Scientist: The target is the preprotein translocase subunit SecA from Bacillaceae, possibly just one domain of it.

Target: MIVVKYLENNDHVLSQLVQQIPSGDNVIIKGRKADILGVDKVNEELYHINIAFKKKPKQNEKDSKKK

The binder is an antibody Fv, a VH paired with a VL, each numbered straight along its chain.

Starting baseline: VH: QVQLQQPGAELVMPGASVKLSCKASGYTSTSGSTHWVKQRPGEGLEWIGEIGPRNDYTNDNQKFKGKATLTVDKSSSTAYMQLSSLTSEDSAVYYCARGGPIGPYADTMAYWGQGTSVTVSS VL: DIQMTQSPSSLSASLGGKVTITCKASQDIYMLLAWYQHKPGKGPRLLIHYAKNLAPGIPSRFSGSGSGRDYSFSISNLEPVDIATYYCLQSLIERTFGAGTKLELK

Here is the predicted structure of the unmutated complex.
């Protein structure tokens, strides 16, 4: 088991106890999609995963309520 | 160096809500998660939750689900905690705290306010 | 839920002496443990993070150690300014403080 810490701009987002680090390009944290920017091995049991949450579309340009 | 400013005291009625503020100033006022901690008279410290400064993500103690709501006003570097449906059990000192600006301190409570004393009148 | 059992609840020690406080977690917390000092009328102060790393500006007479579930915190060369309540904090899953240890000087 290893600990992964998800960080966004050095701000702590979430810690998880996992068997292996995530292998994909993104992750879903509490229903929000985030891109994985990098993985830093701190030691054999602790990794930092740098993420960026996807931005929401600008509201007054995305008026797509058509049927 | 970050300074966290909290109002010193709040007197509130049972059943009401109160919104506590935590204004950050200094070199790291726009970074780090804001944490909230409760201490009842004669008791220890109890973590309530945290909120990120820019992504509105929260990490909450399940004990306070429905009691405490965390928000951040990014433009004023001010975090808020609203306590709802106040009872005498909510009478306590409430501290805010910020994580450090460097990755190793990201999940710590490195900077602390002086606390707000909330008294719920009977 | 991760529970933190902090011992002792209070202690008295002599000026210049050494004290040791322990915290035991209900599960492995992978050294995600911090120690705080709390004095009445002030906000808490971070002393140690990641079980053994001194926070900036903290004197080396404070120390921490441990791994797994078992952690220790020591103060050597006790000074009058060390009169306080001390808390451990786990940060693996949510955050849980120990119950605190009130330190008094004889």
């Amino acid at each position: 088991m290893i600990v992964v810490k998800y960080l966004e701009n050095n701000d702590h987002v979430l810690s998880q106890l996992v068997q292996q680090i995530p292998s994909g390009d993104n992750v879903i944290i509490k229903g929000r999609k985030a891109d994985i920017l990098g993985v830093d091995k701190v030691n054999e049991e602790l990794y930092h995963i740098n993420i960026a949450f996807k931005k929401k579309p600008k509201q007054n340009e995305k008026d797509s309520k058509k049927k | 160096q970050v300074q966290l400013q909290q109002p010193g005291a709040e007197l509130v009625m049972p059943g009401a809500s109160v919104k506590l503020s935590c204004k950050a100033s200094g070199y790291t006022s726009t970074s780090g998660s804001t944490h909230w901690v409760k201490q009842r008279p004669g008791e220890g410290l109890e973590w309530i939750g945290e909120i990120g400064p820019r992504n509105d993500y929260t990490n909450d103690n399940q004990k306070f689900k429905g009691k405490a709501t965390l928000t951040v006003d990014k433009s004023s570097s001010t975090a808020y905690m609203q306590l709802s449906s106040l009872t005498s059990e909510d009478s306590a000192v409430y501290y805010c705290a910020r994580g450090g600006p460097i990755g190793p301190y990201a999940d710590t409570m490195a900077y602390w306010g002086q606390g707000t004393s909330v008294t719920v009148s009977s | 839920d991760i529970q933190m059992t902090q011992s002792p609840s209070s202690l008295s020690a002599s000026l210049g002496g050494k004290v040791t406080i322990t915290c035991k977690a209900s599960q492995d917390i992978y050294m995600l443990l911090a120690w705080y000092q709390h004095k009445p009328g002030k906000g808490p102060r971070l002393l140690i993070h990641y079980a053994k790393n001194l926070a900036p500006g903290i004197p080396s007479r404070f120390s921490g150690s441990g791994s797994g579930r078992d952690y220790s915190f020591s103060i050597s060369n006790l000074e009058p300014v060390d009169i306080a309540t001390y808390y451990c904090l786990q940060s693996l899953i949510e955050r849980t403080f120990g119950a605190g240890t009130k330190l008094e000087l004889k």

All structures and binding effects here are computed from models, and no experiment has tested them.

First design: VH Asn55→Thr + VL Tyr30→Lys. Is it predicted to be a stronger binder than the baseline, or a weaker one?

Colleague: A weaker one, by prediction, so the baseline stays. VH Asn55, in CDR-H2, hydrogen-bonds to target Glu8 through its side chain and to target Arg32 through its backbone, and it rests on target Phe53. VL Tyr30, in CDR-L1, lies against target Val3, Leu17 and Glu45. The model finds no reliable pose for the variant, so its new contacts are unknown. Threonine's shorter side chain may reach Glu8 less well, but the two mutations can't be separated.

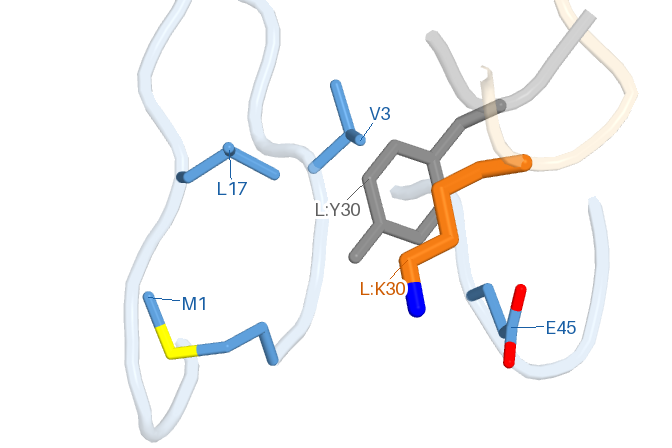
Close-up of VL Tyr30→Lys, with the old side chain gray, the new one orange and target Met1, Val3, Leu17 and Glu45 blue. Each close-up shows one of several predicted models, with close polar atoms joined by dashes; the text goes by what most predictions agree on, which may be fewer bonds.

Scientist: Next, VH Arg54→Ser + VH Tyr57→Asp + VH Asn59→His + VL Tyr50→Val. Is predicted binding increased, decreased or unchanged?

Colleague: Decreased, and the baseline holds. Three of these sit in CDR-H2: VH Arg54 forms a salt bridge with target Asp11, VH Tyr57 covers target Val13, Ile29 and Lys30, and VH Asn59 just grazes Lys30. In CDR-L2, VL Tyr50 hydrogen-bonds to target Asn43 and packs against Leu46. Again no trustworthy pose emerges. Uncharged serine cannot replace arginine's salt bridge, which may be part of the loss, though four mutations share the blame.

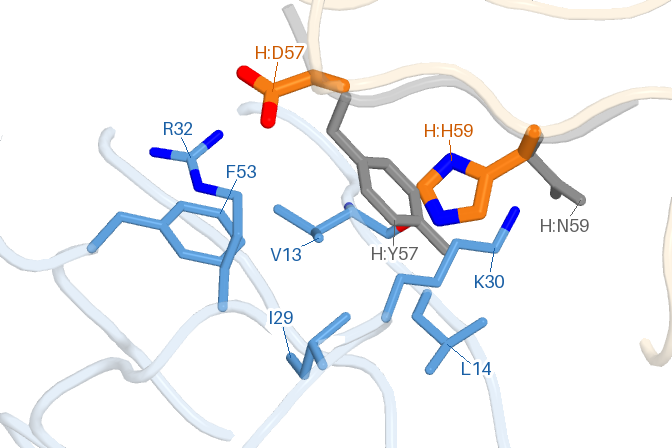
Close-up of VH Tyr57→Asp and VH Asn59→His, laid onto the earlier design's pose, near target Val13, Leu14, Ile29, Lys30, Arg32 and Phe53.

Scientist: Now VH Ser33→His + VH Ala106→Lys. How well should this one bind?

Colleague: Probably less well than before, so neither mutation is kept. VH Ser33, in CDR-H1, uses its side chain to hydrogen-bond to the backbone of target His12. VH Ala106, in CDR-H3, sits on target Leu7. The variant's placement is too uncertain to read. A charged lysine looks like a poor match for greasy Leu7, but the histidine could matter just as much.

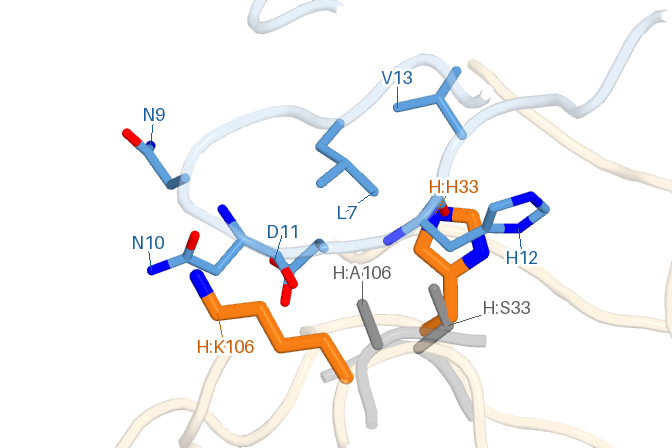
Close-up of VH Ser33→His and VH Ala106→Lys, laid onto the earlier design's pose, near target Leu7, Asn9, Asn10, Asp11, His12 and Val13.

Scientist: Then VH Pro53→Thr + VH Gly103→Pro + VH Pro104→Leu + VH Asp107→Tyr. A stronger predicted binder than the baseline, or a weaker one?

Colleague: A stronger one, by prediction, and all four mutations carry forward. In CDR-H3, VH Asp107 touches target Lys5 and His12 and has a salt bridge with Lys5. VH Tyr107 gives up that salt bridge but still covers both residues, and adds packing and a hydrogen bond to target His48. The changes at 103 and 104 bring only glancing contacts, and VH Thr53 loses proline's packing on target Asp11. Elsewhere, VH Arg54 and VL Leu92 gain backbone hydrogen bonds to target Asp11 and Lys5, and VH Tyr57 reaches Phe53. Tyrosine's larger aromatic surface plausibly helps, but the four arrive together.

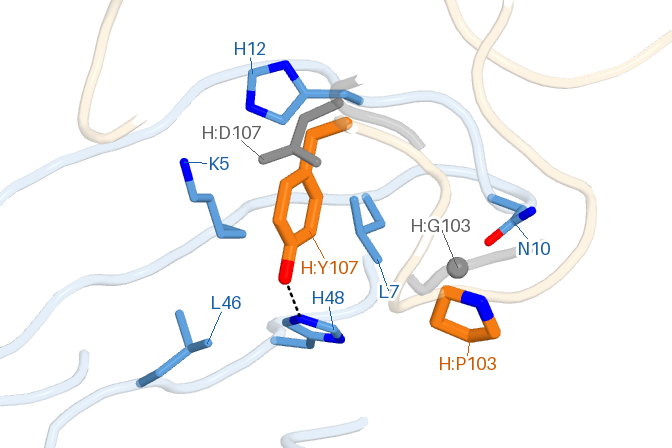
Close-up of VH Asp107→Tyr and VH Gly103→Pro near target Lys5, Leu7, Asn10, His12, Leu46 and His48.

Scientist: On that new baseline, VH Pro103→Thr + VL Ile93→Gln. What is the predicted effect on binding?

Colleague: Decreased; the baseline is unchanged. VH Pro103 only skims target Leu7, Asn10 and His48, while VL Ile93, in CDR-L3, packs against target Ser15 and Gln16. The variant has no dependable pose. The contacts don't explain the result: glutamine might have been expected to suit two polar neighbors.

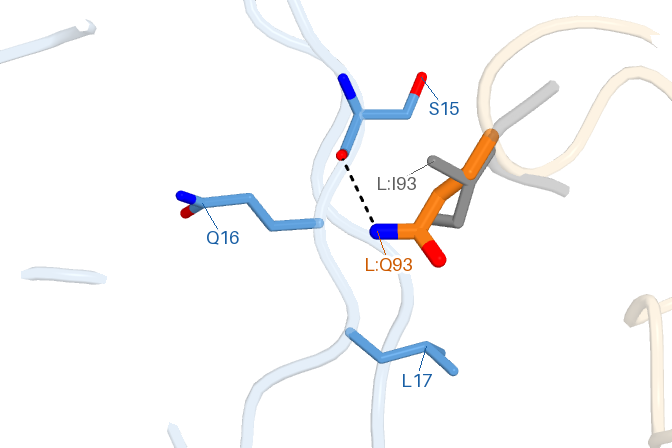
Close-up of VL Ile93→Gln near target Ser15, Gln16 and Leu17.

Scientist: A single mutation now, VH Tyr57→Arg. How well is it expected to bind?

Colleague: Probably less well than before, and here the loss belongs to one mutation. VH Tyr57 packs on target Val13, Lys30, Arg32 and Phe53, and hydrogen-bonds to Arg32. With arginine, the model cannot settle the complex. A likely reason is charge: arginine brings a positive group beside two positive target residues. Tyrosine stays.

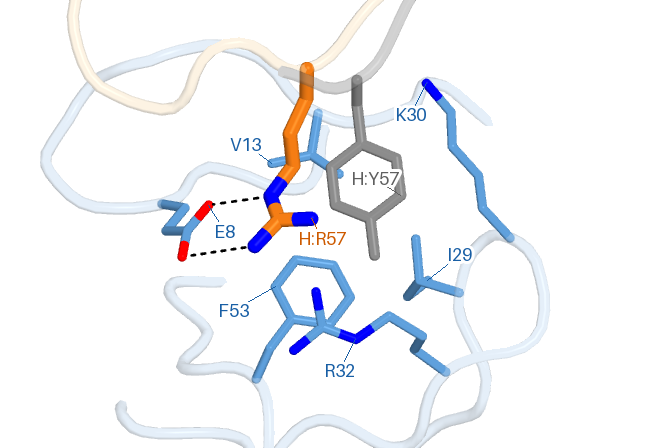
Close-up of VH Tyr57→Arg near target Glu8, Val13, Ile29, Lys30, Arg32 and Phe53.

Scientist: Next, VH Ser31→Leu + VH Gly32→Tyr + VH Gly52→Pro + VH Pro101→Glu. Stronger or weaker than the baseline, by prediction?

Colleague: Much weaker, by prediction, so none is adopted. VH Gly32 makes a backbone hydrogen bond to target Asp11. The other three make only light contact: VH Ser31 with target Asn9 and Asp11, VH Gly52 with Asp11, and VH Pro101 with Asn10. No clear pose replaces them. Bulky tyrosine may crowd the spot where glycine fits, but that is one suspect among four.

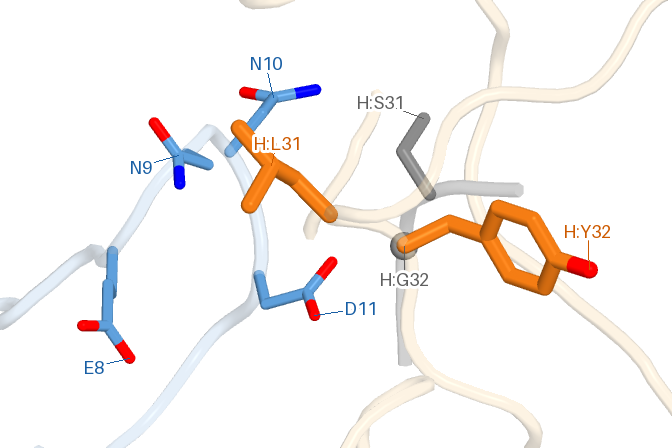
Close-up of VH Ser31→Leu and VH Gly32→Tyr, laid onto the earlier design's pose, near target Glu8, Asn9, Asn10 and Asp11.

Scientist: Back to position 33, alone this time: VH Ser33→Asn. Is predicted binding increased, decreased or unchanged?

Colleague: Increased, and by a large margin; VH Asn33 joins the baseline. Serine's hydrogen bond to the backbone of target His12 is kept by asparagine, which also packs against His12. VH Arg54 loses its backbone hydrogen bond to target Asp11, evidently at little cost. The inference is that a somewhat larger polar side chain fills this site better while keeping the hydrogen bond.

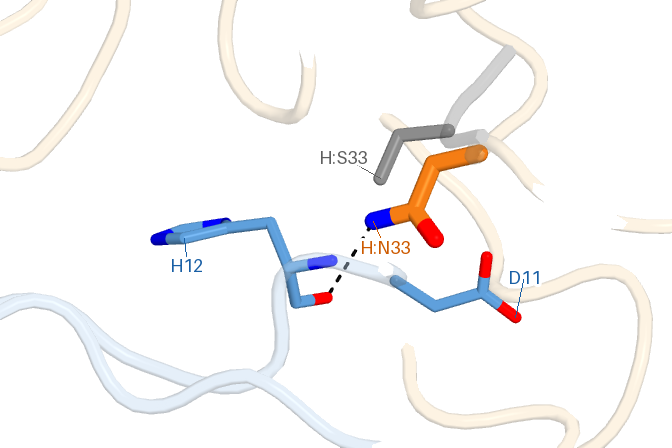
Close-up of VH Ser33→Asn near target Asp11 and His12.

Scientist: With Asn33 in place, VH Tyr57→Phe + VH Pro103→Arg + VL Tyr30→Lys + VL Arg95→Ser. How well should it bind?

Colleague: Probably about as well as before, so the baseline stays put. VH Phe57 keeps target Val13, Lys30 and Phe53, trading Arg32 for Ile29. VL Lys30 loses Leu17 but gains a salt bridge with target Glu45, a hydrogen bond to the backbone of Met1 and packing on Ile2. VH Arg103 drops proline's contact with target Asn10, though neighboring VH Ile102 picks up Asn10 and Leu7. VL Ser95 loses only a faint touch on His12. VH Ala106, VH Tyr107 and VL Leu32 each lose a contact too. Gains and losses may simply offset each other.

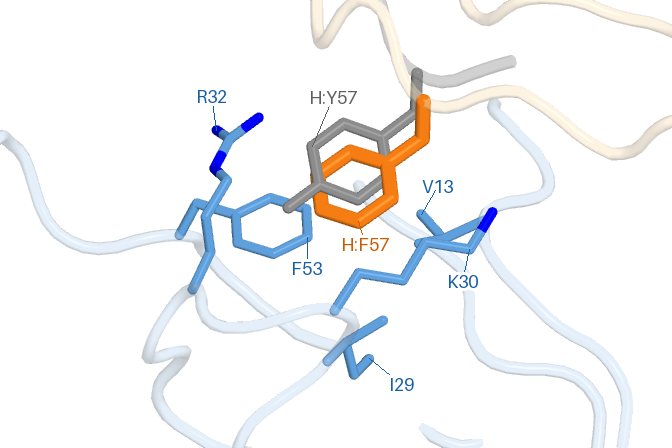
Close-up of VH Tyr57→Phe near target Val13, Ile29, Lys30, Arg32 and Phe53.

Scientist: Another single mutation: VL Leu32→Phe. A stronger predicted binder, or a weaker one?

Colleague: A weaker one, by prediction, and leucine is retained. VL Leu32, in CDR-L1, packs on target Val3 and Lys5. Phenylalanine keeps both and adds Leu46, while VH Ala106 lets go of target Leu7. Those contacts don't really account for the drop; perhaps the bulkier ring fits less comfortably.

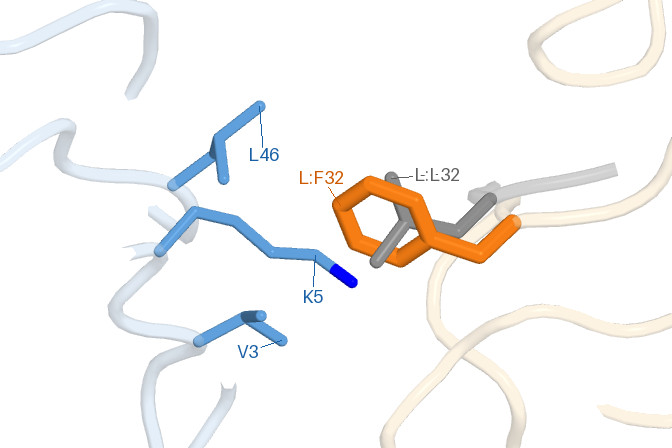
Close-up of VL Leu32→Phe near target Val3, Lys5 and Leu46.

Scientist: Now VH Thr34→Ile + VH Tyr57→Leu. What is the predicted effect on binding?

Colleague: Increased, and both mutations enter the baseline. VH residue 34 has no steady target contact before or after. VH Leu57 keeps target Lys30 and Phe53 but gives up Val13 and Arg32, and VH Ala106 loses Leu7. The improvement comes with fewer contacts, so they don't explain it, and the pair can't be split.

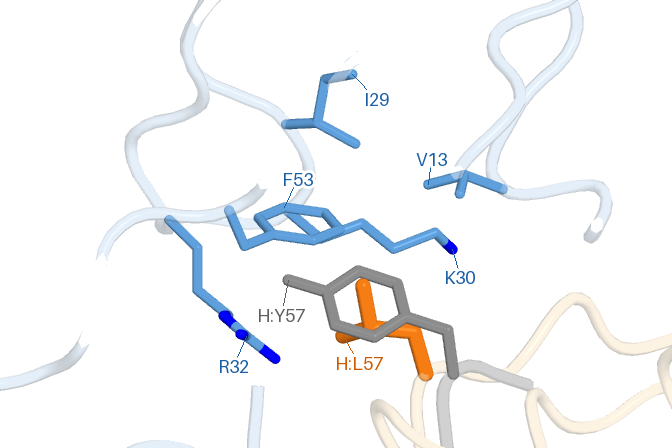
Close-up of VH Tyr57→Leu near target Val13, Ile29, Lys30, Arg32 and Phe53.

Scientist: From there, VH Arg54→Thr + VL Tyr30→Lys. How well is it expected to bind?

Colleague: Probably less well than before; the baseline keeps both original residues. VH Arg54 has a salt bridge with target Asp11, packs on Asn9 and hydrogen-bonds to its backbone. VH Thr54 instead hydrogen-bonds to Asp11 through both backbone and side chain. VL Lys30 again finds Glu45 and the Met1 backbone. VH Asn55 loses its backbone hydrogen bond to target Arg32. Losing arginine's charge opposite Asp11 is a plausible cause, though not an isolated one.

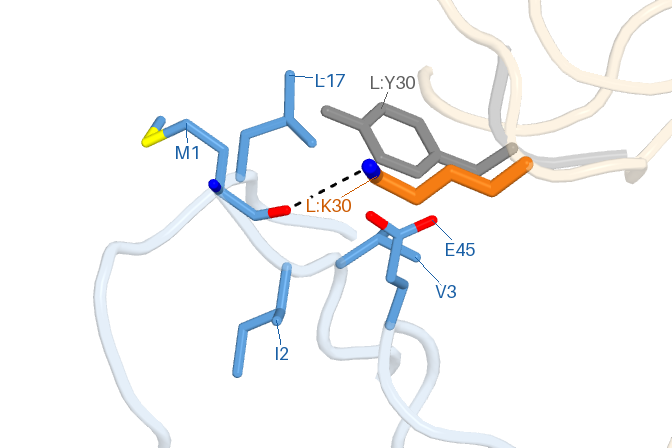
Close-up of VL Tyr30→Lys near target Met1, Ile2, Val3, Leu17 and Glu45.

Scientist: Two in CDR-L1: VL Tyr30→Leu + VL Leu32→Phe. Stronger or weaker, by prediction?

Colleague: Far weaker, by prediction, so both are dropped. VL Leu30 holds target Val3 and Glu45 but loses Leu17. VL Phe32 keeps Lys5 and gains Leu46 but loses Val3, and VL Tyr50 no longer packs on Leu46. Less cover over the apolar residues Val3 and Leu17 may contribute. Phe32 was already unfavorable alone on an earlier baseline; Leu30's share is unknown.

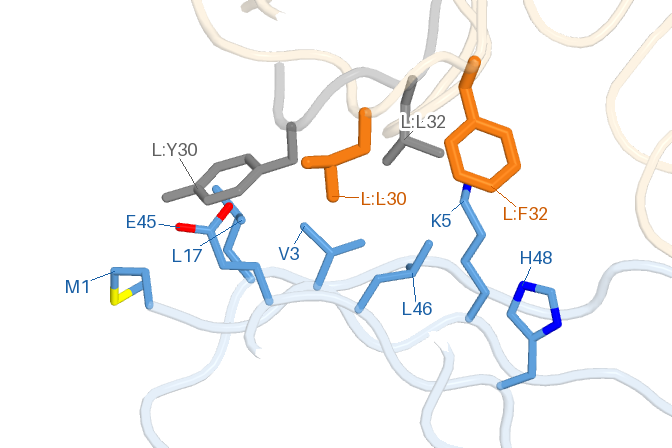
Close-up of VL Tyr30→Leu and VL Leu32→Phe near target Met1, Val3, Lys5, Leu17, Glu45, Leu46 and His48.

Scientist: Next, VH Ser31→Leu + VH Gly32→Tyr + VH Asn55→Tyr + VL Leu32→His. Is predicted binding increased, decreased or unchanged?

Colleague: Decreased, and heavily; the baseline stands. VH Tyr55 loses asparagine's hydrogen bonds to target Glu8 and Arg32. It packs instead on target Phe53, Lys55, Lys56 and Pro57, with a hydrogen bond to the backbone of Lys55. VH Leu31 and VH Tyr32 add only faint contacts. VL His32 keeps Val3 and Lys5 and adds Leu46, but VL Ile93 comes away from target Ser15 and Gln16. The new contacts evidently don't compensate, and no single mutation can be blamed.

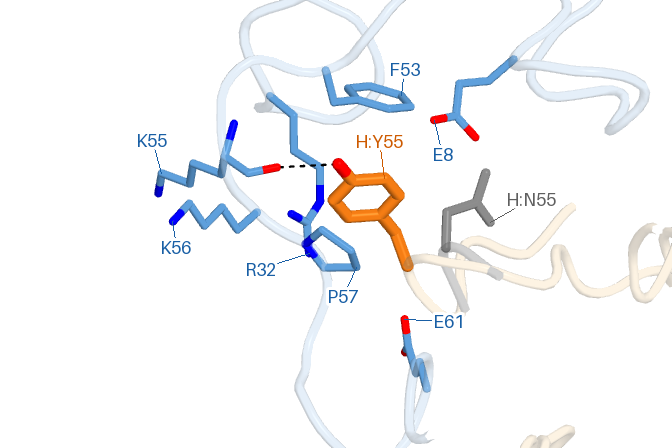
Close-up of VH Asn55→Tyr, with the old binder laid onto the new pose, near target Glu8, Arg32, Phe53, Lys55, Lys56, Pro57 and Glu61.

Scientist: Then VH Ser31→Tyr + VH Asn55→Trp + VH Leu57→Trp + VL Tyr50→Asp. How well should it bind?

Colleague: Probably less well than before, so nothing changes in the baseline. VH Trp55 keeps the hydrogen bond to target Glu8 and spreads over Phe53, Lys56 and Pro57, but loses the backbone bond to Arg32. VH Trp57 swaps Phe53 for Val13, keeping Lys30. VH Tyr31 still only brushes Asp11. VL Asp50 has no steady contact, so tyrosine's hydrogen bond to target Asn43 and packing on Leu46 both vanish. That last loss is a reasonable suspect, not a proven one.

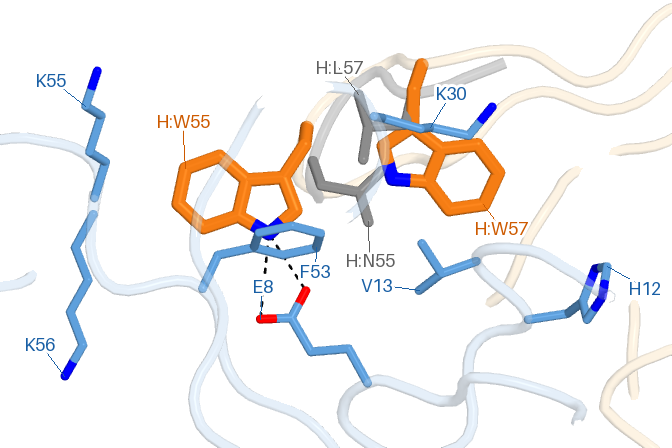
Close-up of VH Asn55→Trp and VH Leu57→Trp near target Glu8, His12, Val13, Lys30, Phe53, Lys55 and Lys56.

Scientist: And VH Asp56→Glu + VH Leu57→Glu + VH Ile102→Leu + VL Leu32→Trp? Stronger or weaker than the baseline, by prediction?

Colleague: Far weaker, by prediction, and all four are rejected. VH Glu57 gains salt bridges with target Lys30 and Arg32 and still touches Phe53. VH Leu102 packs on target Leu7 and Asn10, while VH residue 56 touches nothing either way. VL Trp32 keeps Lys5 and adds Leu46 but loses Val3. Also gone are VH Glu50's hydrogen bond to target His12 and VH Asn55's backbone bond to Arg32. Opposite charges at 57 look sensible, yet they don't rescue the combination.

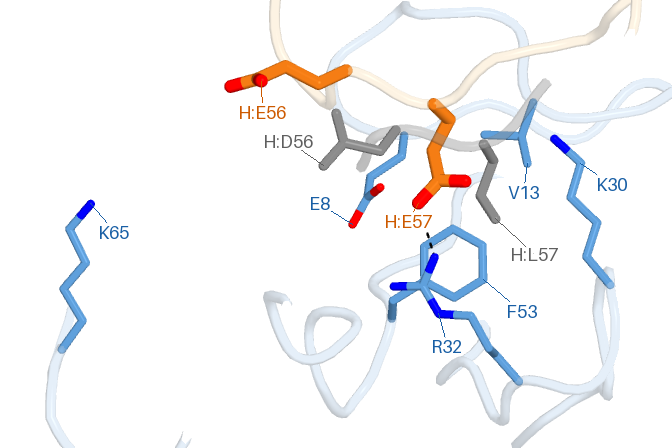
Close-up of VH Leu57→Glu and VH Asp56→Glu near target Glu8, Val13, Lys30, Arg32, Phe53 and Lys65.

Scientist: So which design is best overall?

Colleague: The baseline set by VH Thr34→Ile + VH Tyr57→Leu, which also carries VH Ser33→Asn, Pro53→Thr, Gly103→Pro, Pro104→Leu and Asp107→Tyr. It is predicted to bind far better than the start, and its VL is unchanged.

Final design: VH: QVQLQQPGAELVMPGASVKLSCKASGYTSTSGNIHWVKQRPGEGLEWIGEIGTRNDLTNDNQKFKGKATLTVDKSSSTAYMQLSSLTSEDSAVYYCARGGPIPLYAYTMAYWGQGTSVTVSS VL: DIQMTQSPSSLSASLGGKVTITCKASQDIYMLLAWYQHKPGKGPRLLIHYAKNLAPGIPSRFSGSGSGRDYSFSISNLEPVDIATYYCLQSLIERTFGAGTKLELK

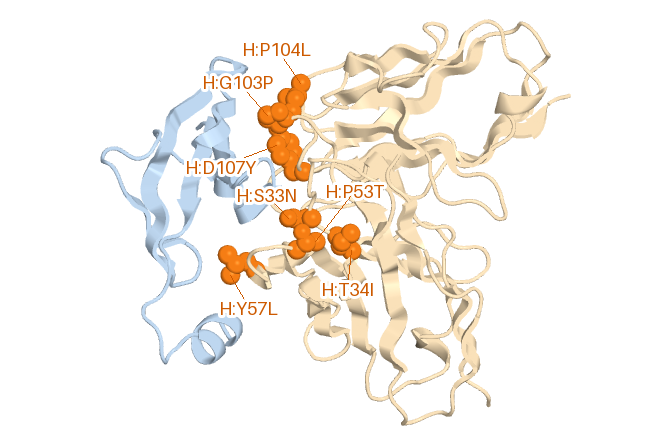
The whole final complex, with the target pale blue, the binder pale orange and the side chains that differ from the start shown as orange spheres.

Scientist: What does this target want from a binder?

Colleague: The predictions favor a compact polar side chain at VH 33 that hydrogen-bonds to the backbone of target His12. Asparagine there is the clearest single gain. Next to it, they favor keeping VH Arg54 opposite target Asp11 and VH Asn55 beside Glu8 and Arg32; every replacement at either position sits in a losing combination.

At VH 57, near target Lys30 and Phe53, an uncharged, apolar side chain looks best. Leucine arrives with a gain and phenylalanine with no change, whereas arginine loses on its own. Aspartate, glutamate and tryptophan appear only in losing mixtures. At VH 107, tyrosine covers target Lys5, His12 and His48, though its benefit is not isolated.

On the VL side, leucine at 32 is the safest choice against target Val3 and Lys5: phenylalanine loses alone, and histidine and tryptophan fall in heavily losing sets. Tyrosine is favored at 30 and 50, less certainly, since lysine at 30 once breaks even in company. VL Ile93, over target Ser15 and Gln16, also seems worth keeping.

What to avoid is a positive charge at VH 57, bulk at VL 32 and, more tentatively, large side chains at VH 31 and 32 near target Asp11. Nor should new contacts be taken as proof of improvement: several losing designs gain them, and one winning design has fewer.